The target is a Nif11-like leader peptide family natural product precursor from Treponema primitia.

Target sequence: MAMHSAIEFIDRIRRDRSFRIAGYSVNTPEQFSAWIKAAGYNFTAGEIDDAFRVILLKAADEEAAEEIKEIRQWYTLQAQGMRS

Starting nanobody, numbered sequentially along the chain: QVQLVESGGGSVQAGGSLRLSCAASGYTSIINIYGWFRQAPGKEREGVAALRTSSGKTYYADSVKGRFTVSLDNAKNTVYLQMNSLKPEDTALYYCAAAPFGPSRILRPDEYDYWGQGTQVTVSA

A model of the two together, with the target as the first chain:
Amino acid sequence: MAMHSAIEFIDRIRRDRSFRIAGYSVNTPEQFSAWIKAAGYNFTAGEIDDAFRVILLKAADEEAAEEIKEIRQWYTLQAQGMRS
Amino acid sequence: QVQLVESGGGSVQAGGSLRLSCAASGYTSIINIYGWFRQAPGKEREGVAALRTSSGKTYYADSVKGRFTVSLDNAKNTVYLQMNSLKPEDTALYYCAAAPFGPSRILRPDEYDYWGQGTQVTVSA
């Protein structure tokens, strides 16, 4: 259940510019988690990590892989609150 | 928030060179894409060059390949655009832009979230 939700979340971030811009605006890990849940997604930290690995393995080319790695880096910063 | 401040614009004769700078400040750790755009009067803003910080990969519009070079100084959070062999067609207001990540169309302005005020480049015949 939850890994499928993580894959859908990442796909939404890739496809839906308005959705990902809303994600940029969230300021705390708690608000980030709440935003994800309010949008209908539910997954653990391990499940989103696994989802990124699966999507990276399936990336069609180098540009797609770079985009996914950038999304992963952004997700990690937002989820962990490593702003300074 | 991320702030971008361009500098280095000016007037130059055709065939000359200019180096533009874009100093980034604020929450820059989330930025993976920097881009340079330009807009001439009455025209749409167009992508000139871009750099992915994650890989160091650079991208150029066909009209500037071989003449312009984009680079990044990570220590200063400053992006440069070295412009050589300038032509009157290069006259425009040049903008620095940034985003956390971008799709494969990295030279499209609608993919960028943070923008500078612009610096004017004027190339005389």

Every structure and outcome here is a model's prediction, and none comes from an experiment.

We begin with P103Q in the nanobody's CDR3, where the proline only grazes target Glu67. The edit is predicted to be neutral, so the starting design remains our baseline. Gln103 hydrogen-bonds to the backbone of target Arg14, but binder Glu111 loses its salt bridge to target Arg20, and the two effects may cancel.

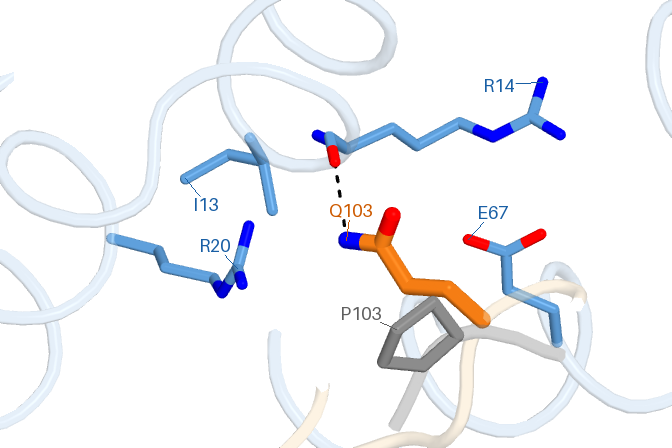
P103Q near target Arg14 and Glu67, with the old side chain gray, the new one orange and target residues blue. These views use one predicted model apiece and draw its polar contacts as dashes; only those that persist from model to model count as bonds in the text.

The next candidate, T28P/S29L/A99R, changes CDR1 and CDR3. Thr28 and Ala99 have no lasting contacts, while Ser29 brushes target Gln73 and Leu77. The modelled interaction gets stronger, and this becomes the baseline. Pro28 and Leu29 make no consistent contact, but Arg99 forms a salt bridge with target Glu67, hydrogen-bonds to the Arg14 backbone and lies against Arg20 despite their like charges. Arg99 is a plausible contributor, though the edits come together and other contacts shift too.

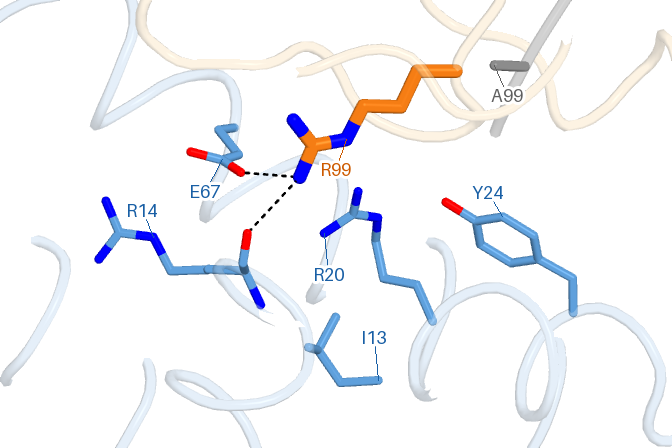
A99R among target Arg14, Arg20 and Glu67.

R99F replaces that arginine alone, with its links to target Arg14, Arg20 and Glu67. This is predicted to impair binding, and the model cannot place the nanobody reliably. A phenyl ring offers neither charge nor hydrogen-bond donors, so it probably suits this polar patch poorly.

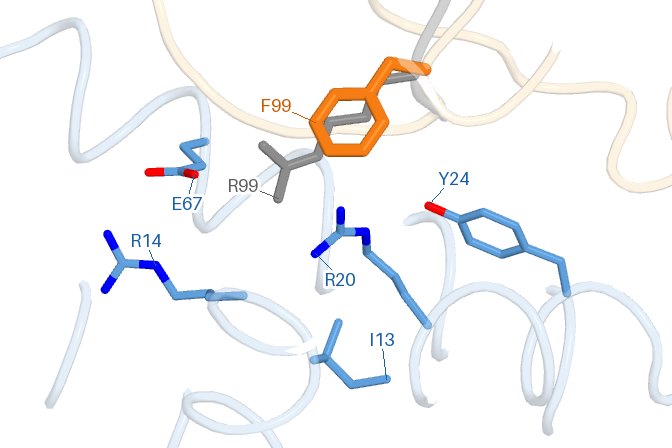
R99F beside target Arg14, Arg20 and Glu67.

Now consider L29E/R52V/Y114H. Leu29 has no stable partner, Arg52 in CDR2 rests on target Glu66 and pairs with Glu70, and Tyr114 in CDR3 leans on target Tyr24. By the model, this candidate is far less likely to bind, and its pose is uncertain. Removing a positive charge beside the target's glutamates could hurt, but the other edits may share the blame.

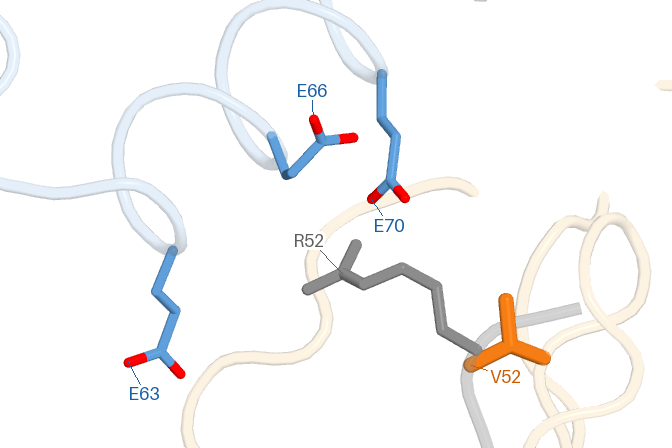
R52V facing target Glu63, Glu66 and Glu70.

G102P alters a CDR3 glycine whose backbone hydrogen-bonds to target Glu70. The edit is predicted to be deleterious, with no dependable binding geometry. Proline lacks an amide hydrogen and restricts the backbone, either of which could disrupt this close approach.

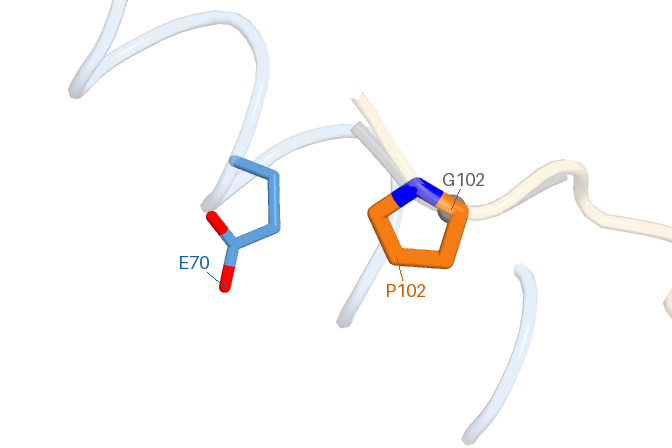
G102P next to target Glu70.

In I30W/N32R/R99D, the CDR1 edits replace Ile30, which has no regular contact here, and Asn32, which sits against target Glu70. Arg99 is the partner of target Glu67. The modelled interaction gets much weaker, and no clear pose emerges. Asp99 might repel Glu67, although we cannot separate that from the added bulk in CDR1.

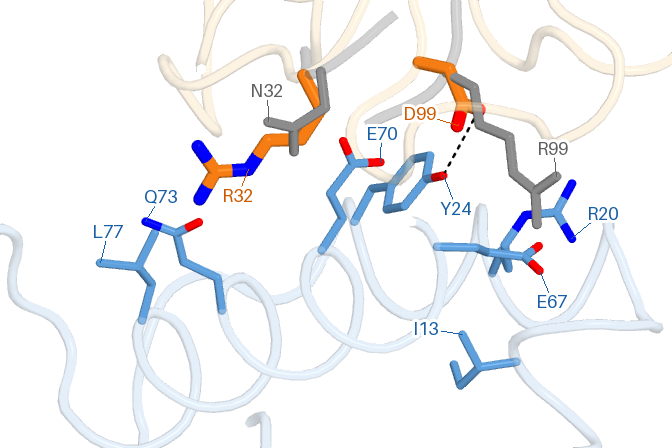
R99D and N32R with target Arg20, Glu67, Glu70 and Gln73.

G102Y returns to the glycine whose backbone bonds to target Glu70. The model finds this candidate less likely to bind and leaves its placement unresolved. Tyrosine keeps the amide hydrogen that proline lacks, so limited room or a need for glycine's flexibility would better explain both results.

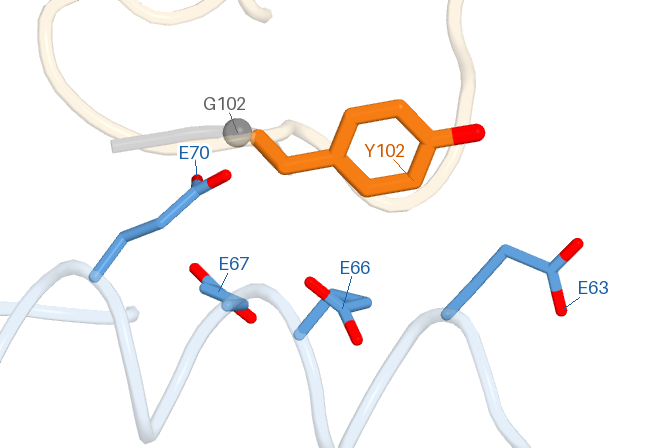
G102Y near target Glu66, Glu67 and Glu70.

R52K/Y59K/R99W edits Arg52, which contacts target Glu66 and Glu70, its CDR2 companion Tyr59, which rests on target Glu63, and Arg99, which pairs with target Glu67. The combination is predicted to impair binding severely, and gives no trustworthy pose. Lysine preserves the charge at 52 but changes its hydrogen-bonding geometry, while tryptophan removes the charge at 99. Any of the edits could matter.

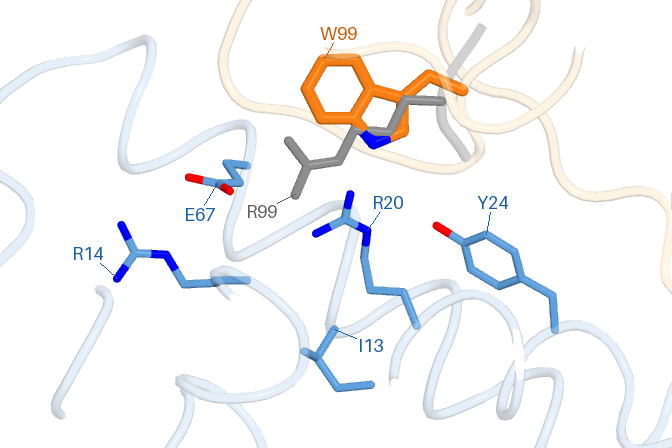
R99W among target Arg14, Arg20, Tyr24 and Glu67.

With Y59F/R99P/P103L, we again change the tyrosine on target Glu63 and the arginine paired with Glu67, along with the proline that skims Glu67. The modelled interaction weakens, and the complex is poorly defined. Losing Arg99 may contribute, but moving a proline within CDR3 could also reshape the loop.

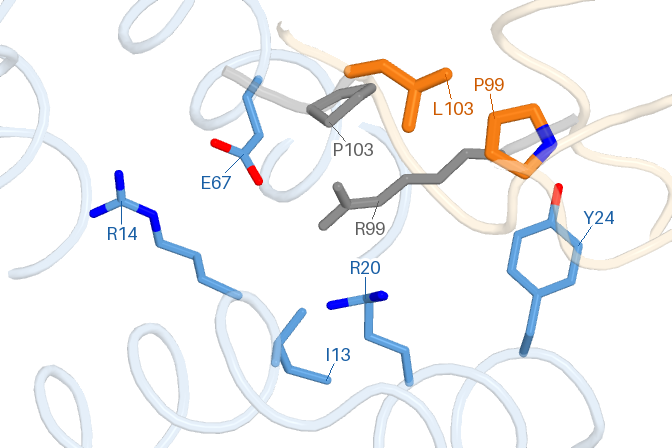
R99P and P103L near target Arg14, Arg20 and Glu67.

Next is S54F/P100Y/E111K. Ser54 in CDR2 lightly touches target Glu70. In CDR3, Pro100 sits on target Tyr24, and Glu111 just reaches target Arg20. These edits are predicted to be deleterious, leaving the nanobody's position in doubt. The new rings may crowd the interface, or Lys111 may repel Arg20.

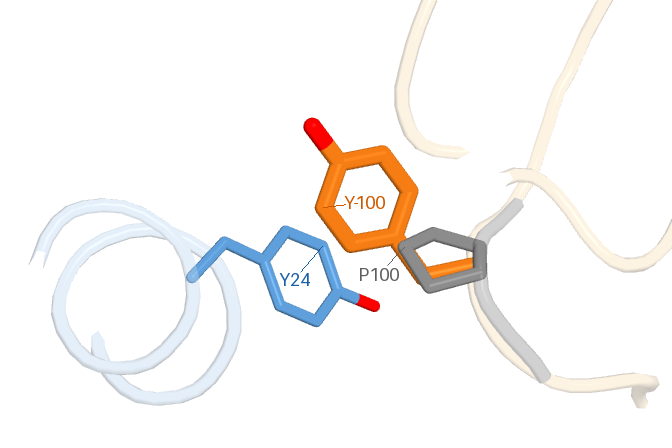
P100Y beside target Tyr24.

F101L changes a CDR3 residue nestled among target Ile13, Arg20, Tyr24, Glu70, Ile71 and Trp74. It is predicted to improve binding, and we carry it forward. Leu101 keeps the contacts with Tyr24, Ile71 and Trp74, while binder Ser104 and Tyr114 now meet target Ala64 and Ile21, respectively. Some peripheral contacts disappear. Perhaps the smaller side chain fills the hydrophobic pocket while letting the loop settle more comfortably.

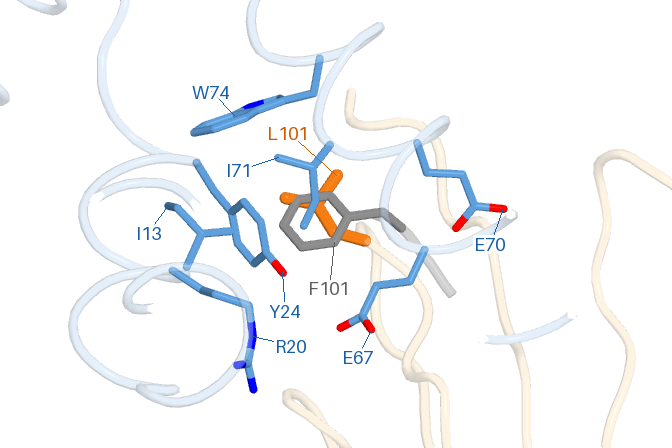
F101L among target Ile13, Tyr24, Ile71 and Trp74.

Y59K now appears on its own, replacing the ring that lies against target Glu63. The edit is predicted to be strongly deleterious, and the model settles on no convincing pose. A lysine beside a glutamate sounds attractive, but charge apparently cannot substitute for the tyrosine's shape or hydroxyl.

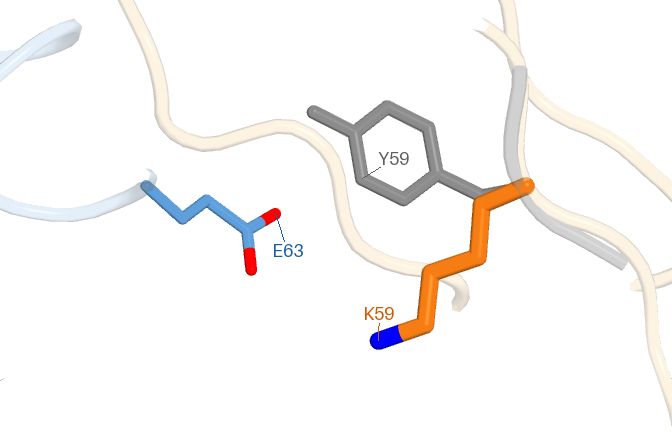
Y59K next to target Glu63.

N32Y/Y112V/D113E spans CDR1 and CDR3. Asn32 rests on target Glu70, and Tyr112 brushes target Arg17. Asp113 bonds through its backbone to Arg17, pairs with target Arg20, and both touches and hydrogen-bonds to target Tyr24. This candidate is more likely to bind, by the model, and becomes the baseline. Tyr32 retains Glu70 and adds a hydrogen bond to target Gln73. Val112 now supplies the backbone bond to Arg17, while Glu113 keeps Arg20 and Tyr24 and reaches target Ile21. Binder Leu29 also settles onto target Leu77 and Gln78, though Tyr59 loses its packing on Glu63. Longer reach at 32 and 113 may help, but neither edit is isolated here.

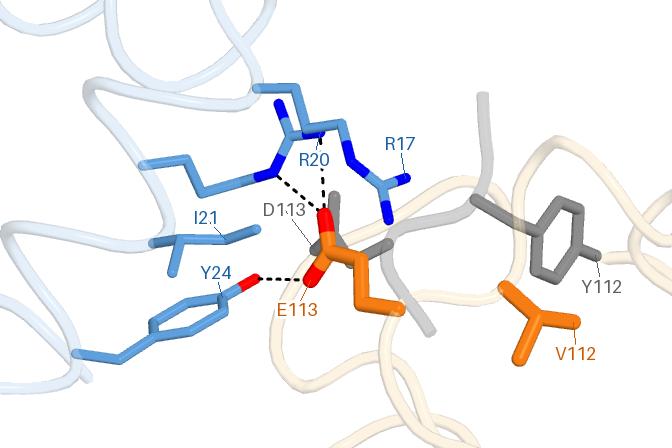
D113E and Y112V with target Arg17, Arg20, Ile21 and Tyr24.

Y32G removes the side chain that lies on target Glu70 and bonds to Gln73. The modelled interaction becomes far weaker. Gly32 scarcely reaches Glu70, binder Ile31 picks up target Gln73, Trp74 and Leu77, and Leu29 loses its hold on Leu77 and Gln78. This suggests that a side chain at 32 supports the arrangement of CDR1 as well as making its own contacts.

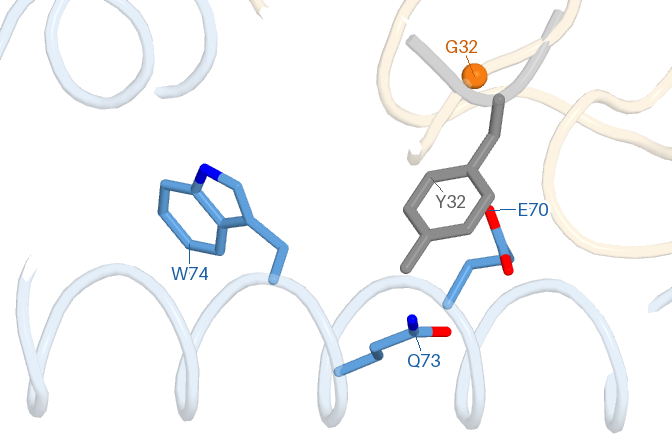
Y32G near target Glu70, Gln73 and Trp74.

I30P edits a CDR1 residue that in this baseline rests against target Leu77. It is predicted to be beneficial and gives us a new baseline. Pro30 touches the same leucine, so contacts do not explain the gain. Proline may stiffen the loop in a useful shape.

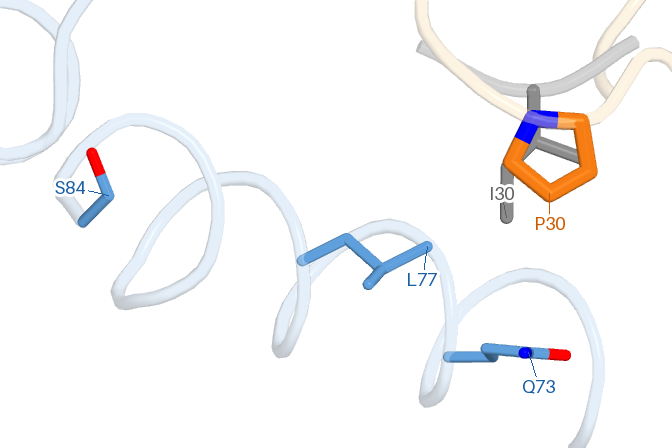
I30P beside target Gln73 and Leu77.

R52E/G102L/Y114R changes Arg52, now salt-bridged to target Glu66, Gly102, which skims target Glu67 and Glu70, and Tyr114, which lies on target Tyr24. The model finds it much less likely to bind and offers no reliable pose. Charge repulsion at 52, crowding at 102 and the missing ring at 114 are all possible causes.

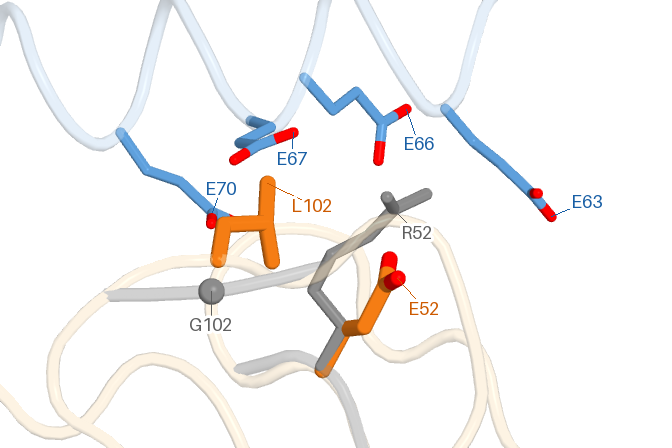
R52E and G102L laid onto the baseline's pose, near target Glu63, Glu66, Glu67 and Glu70.

The best design therefore carries T28P/S29L/I30P/N32Y/A99R/F101L/Y112V/D113E. It is predicted to bind far better than the starting nanobody, with a confidently modelled interface.

Final sequence: QVQLVESGGGSVQAGGSLRLSCAASGYPLPIYIYGWFRQAPGKEREGVAALRTSSGKTYYADSVKGRFTVSLDNAKNTVYLQMNSLKPEDTALYYCAARPLGPSRILRPDEVEYWGQGTQVTVSA

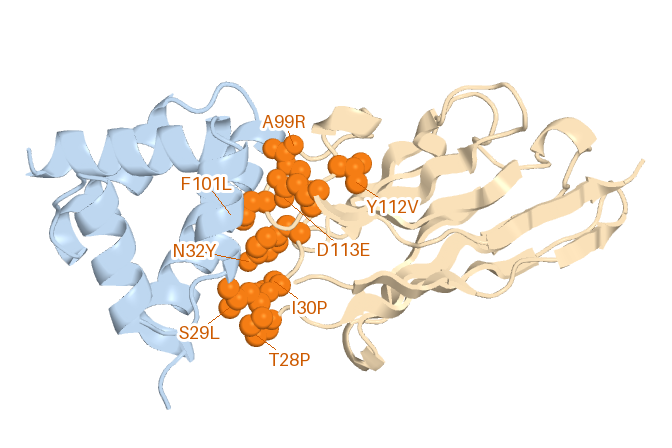
The final complex, with the target pale blue, the binder pale orange and side chains that differ from the start as orange spheres.

So what does this helical target want? The predictions favor a compact hydrophobic residue at binder position 101, leucine over phenylalanine, against target Tyr24, Ile71 and Trp74. Binder Tyr27, Pro100 and Tyr114 also surround Tyr24. In CDR1, they favor Tyr32 against target Glu70 and Gln73, and Pro30 beside Leu29 on target Leu77.

Around that core, the favored design matches charges, with binder Glu113 on target Arg20 and Arg52 on target Glu66, although neither is tested alone. Binder Ser54, Ser55 and Tyr59 hydrogen-bond to target Glu70, Glu66 and Glu63, respectively. Arginine is preferred to phenylalanine at 99, even though its salt bridge is absent from the final model.

Finally, the predictions favor keeping glycine at 102, and argue against stripping the side chain from 32 or trading Tyr59 for lysine simply because an acidic residue is nearby.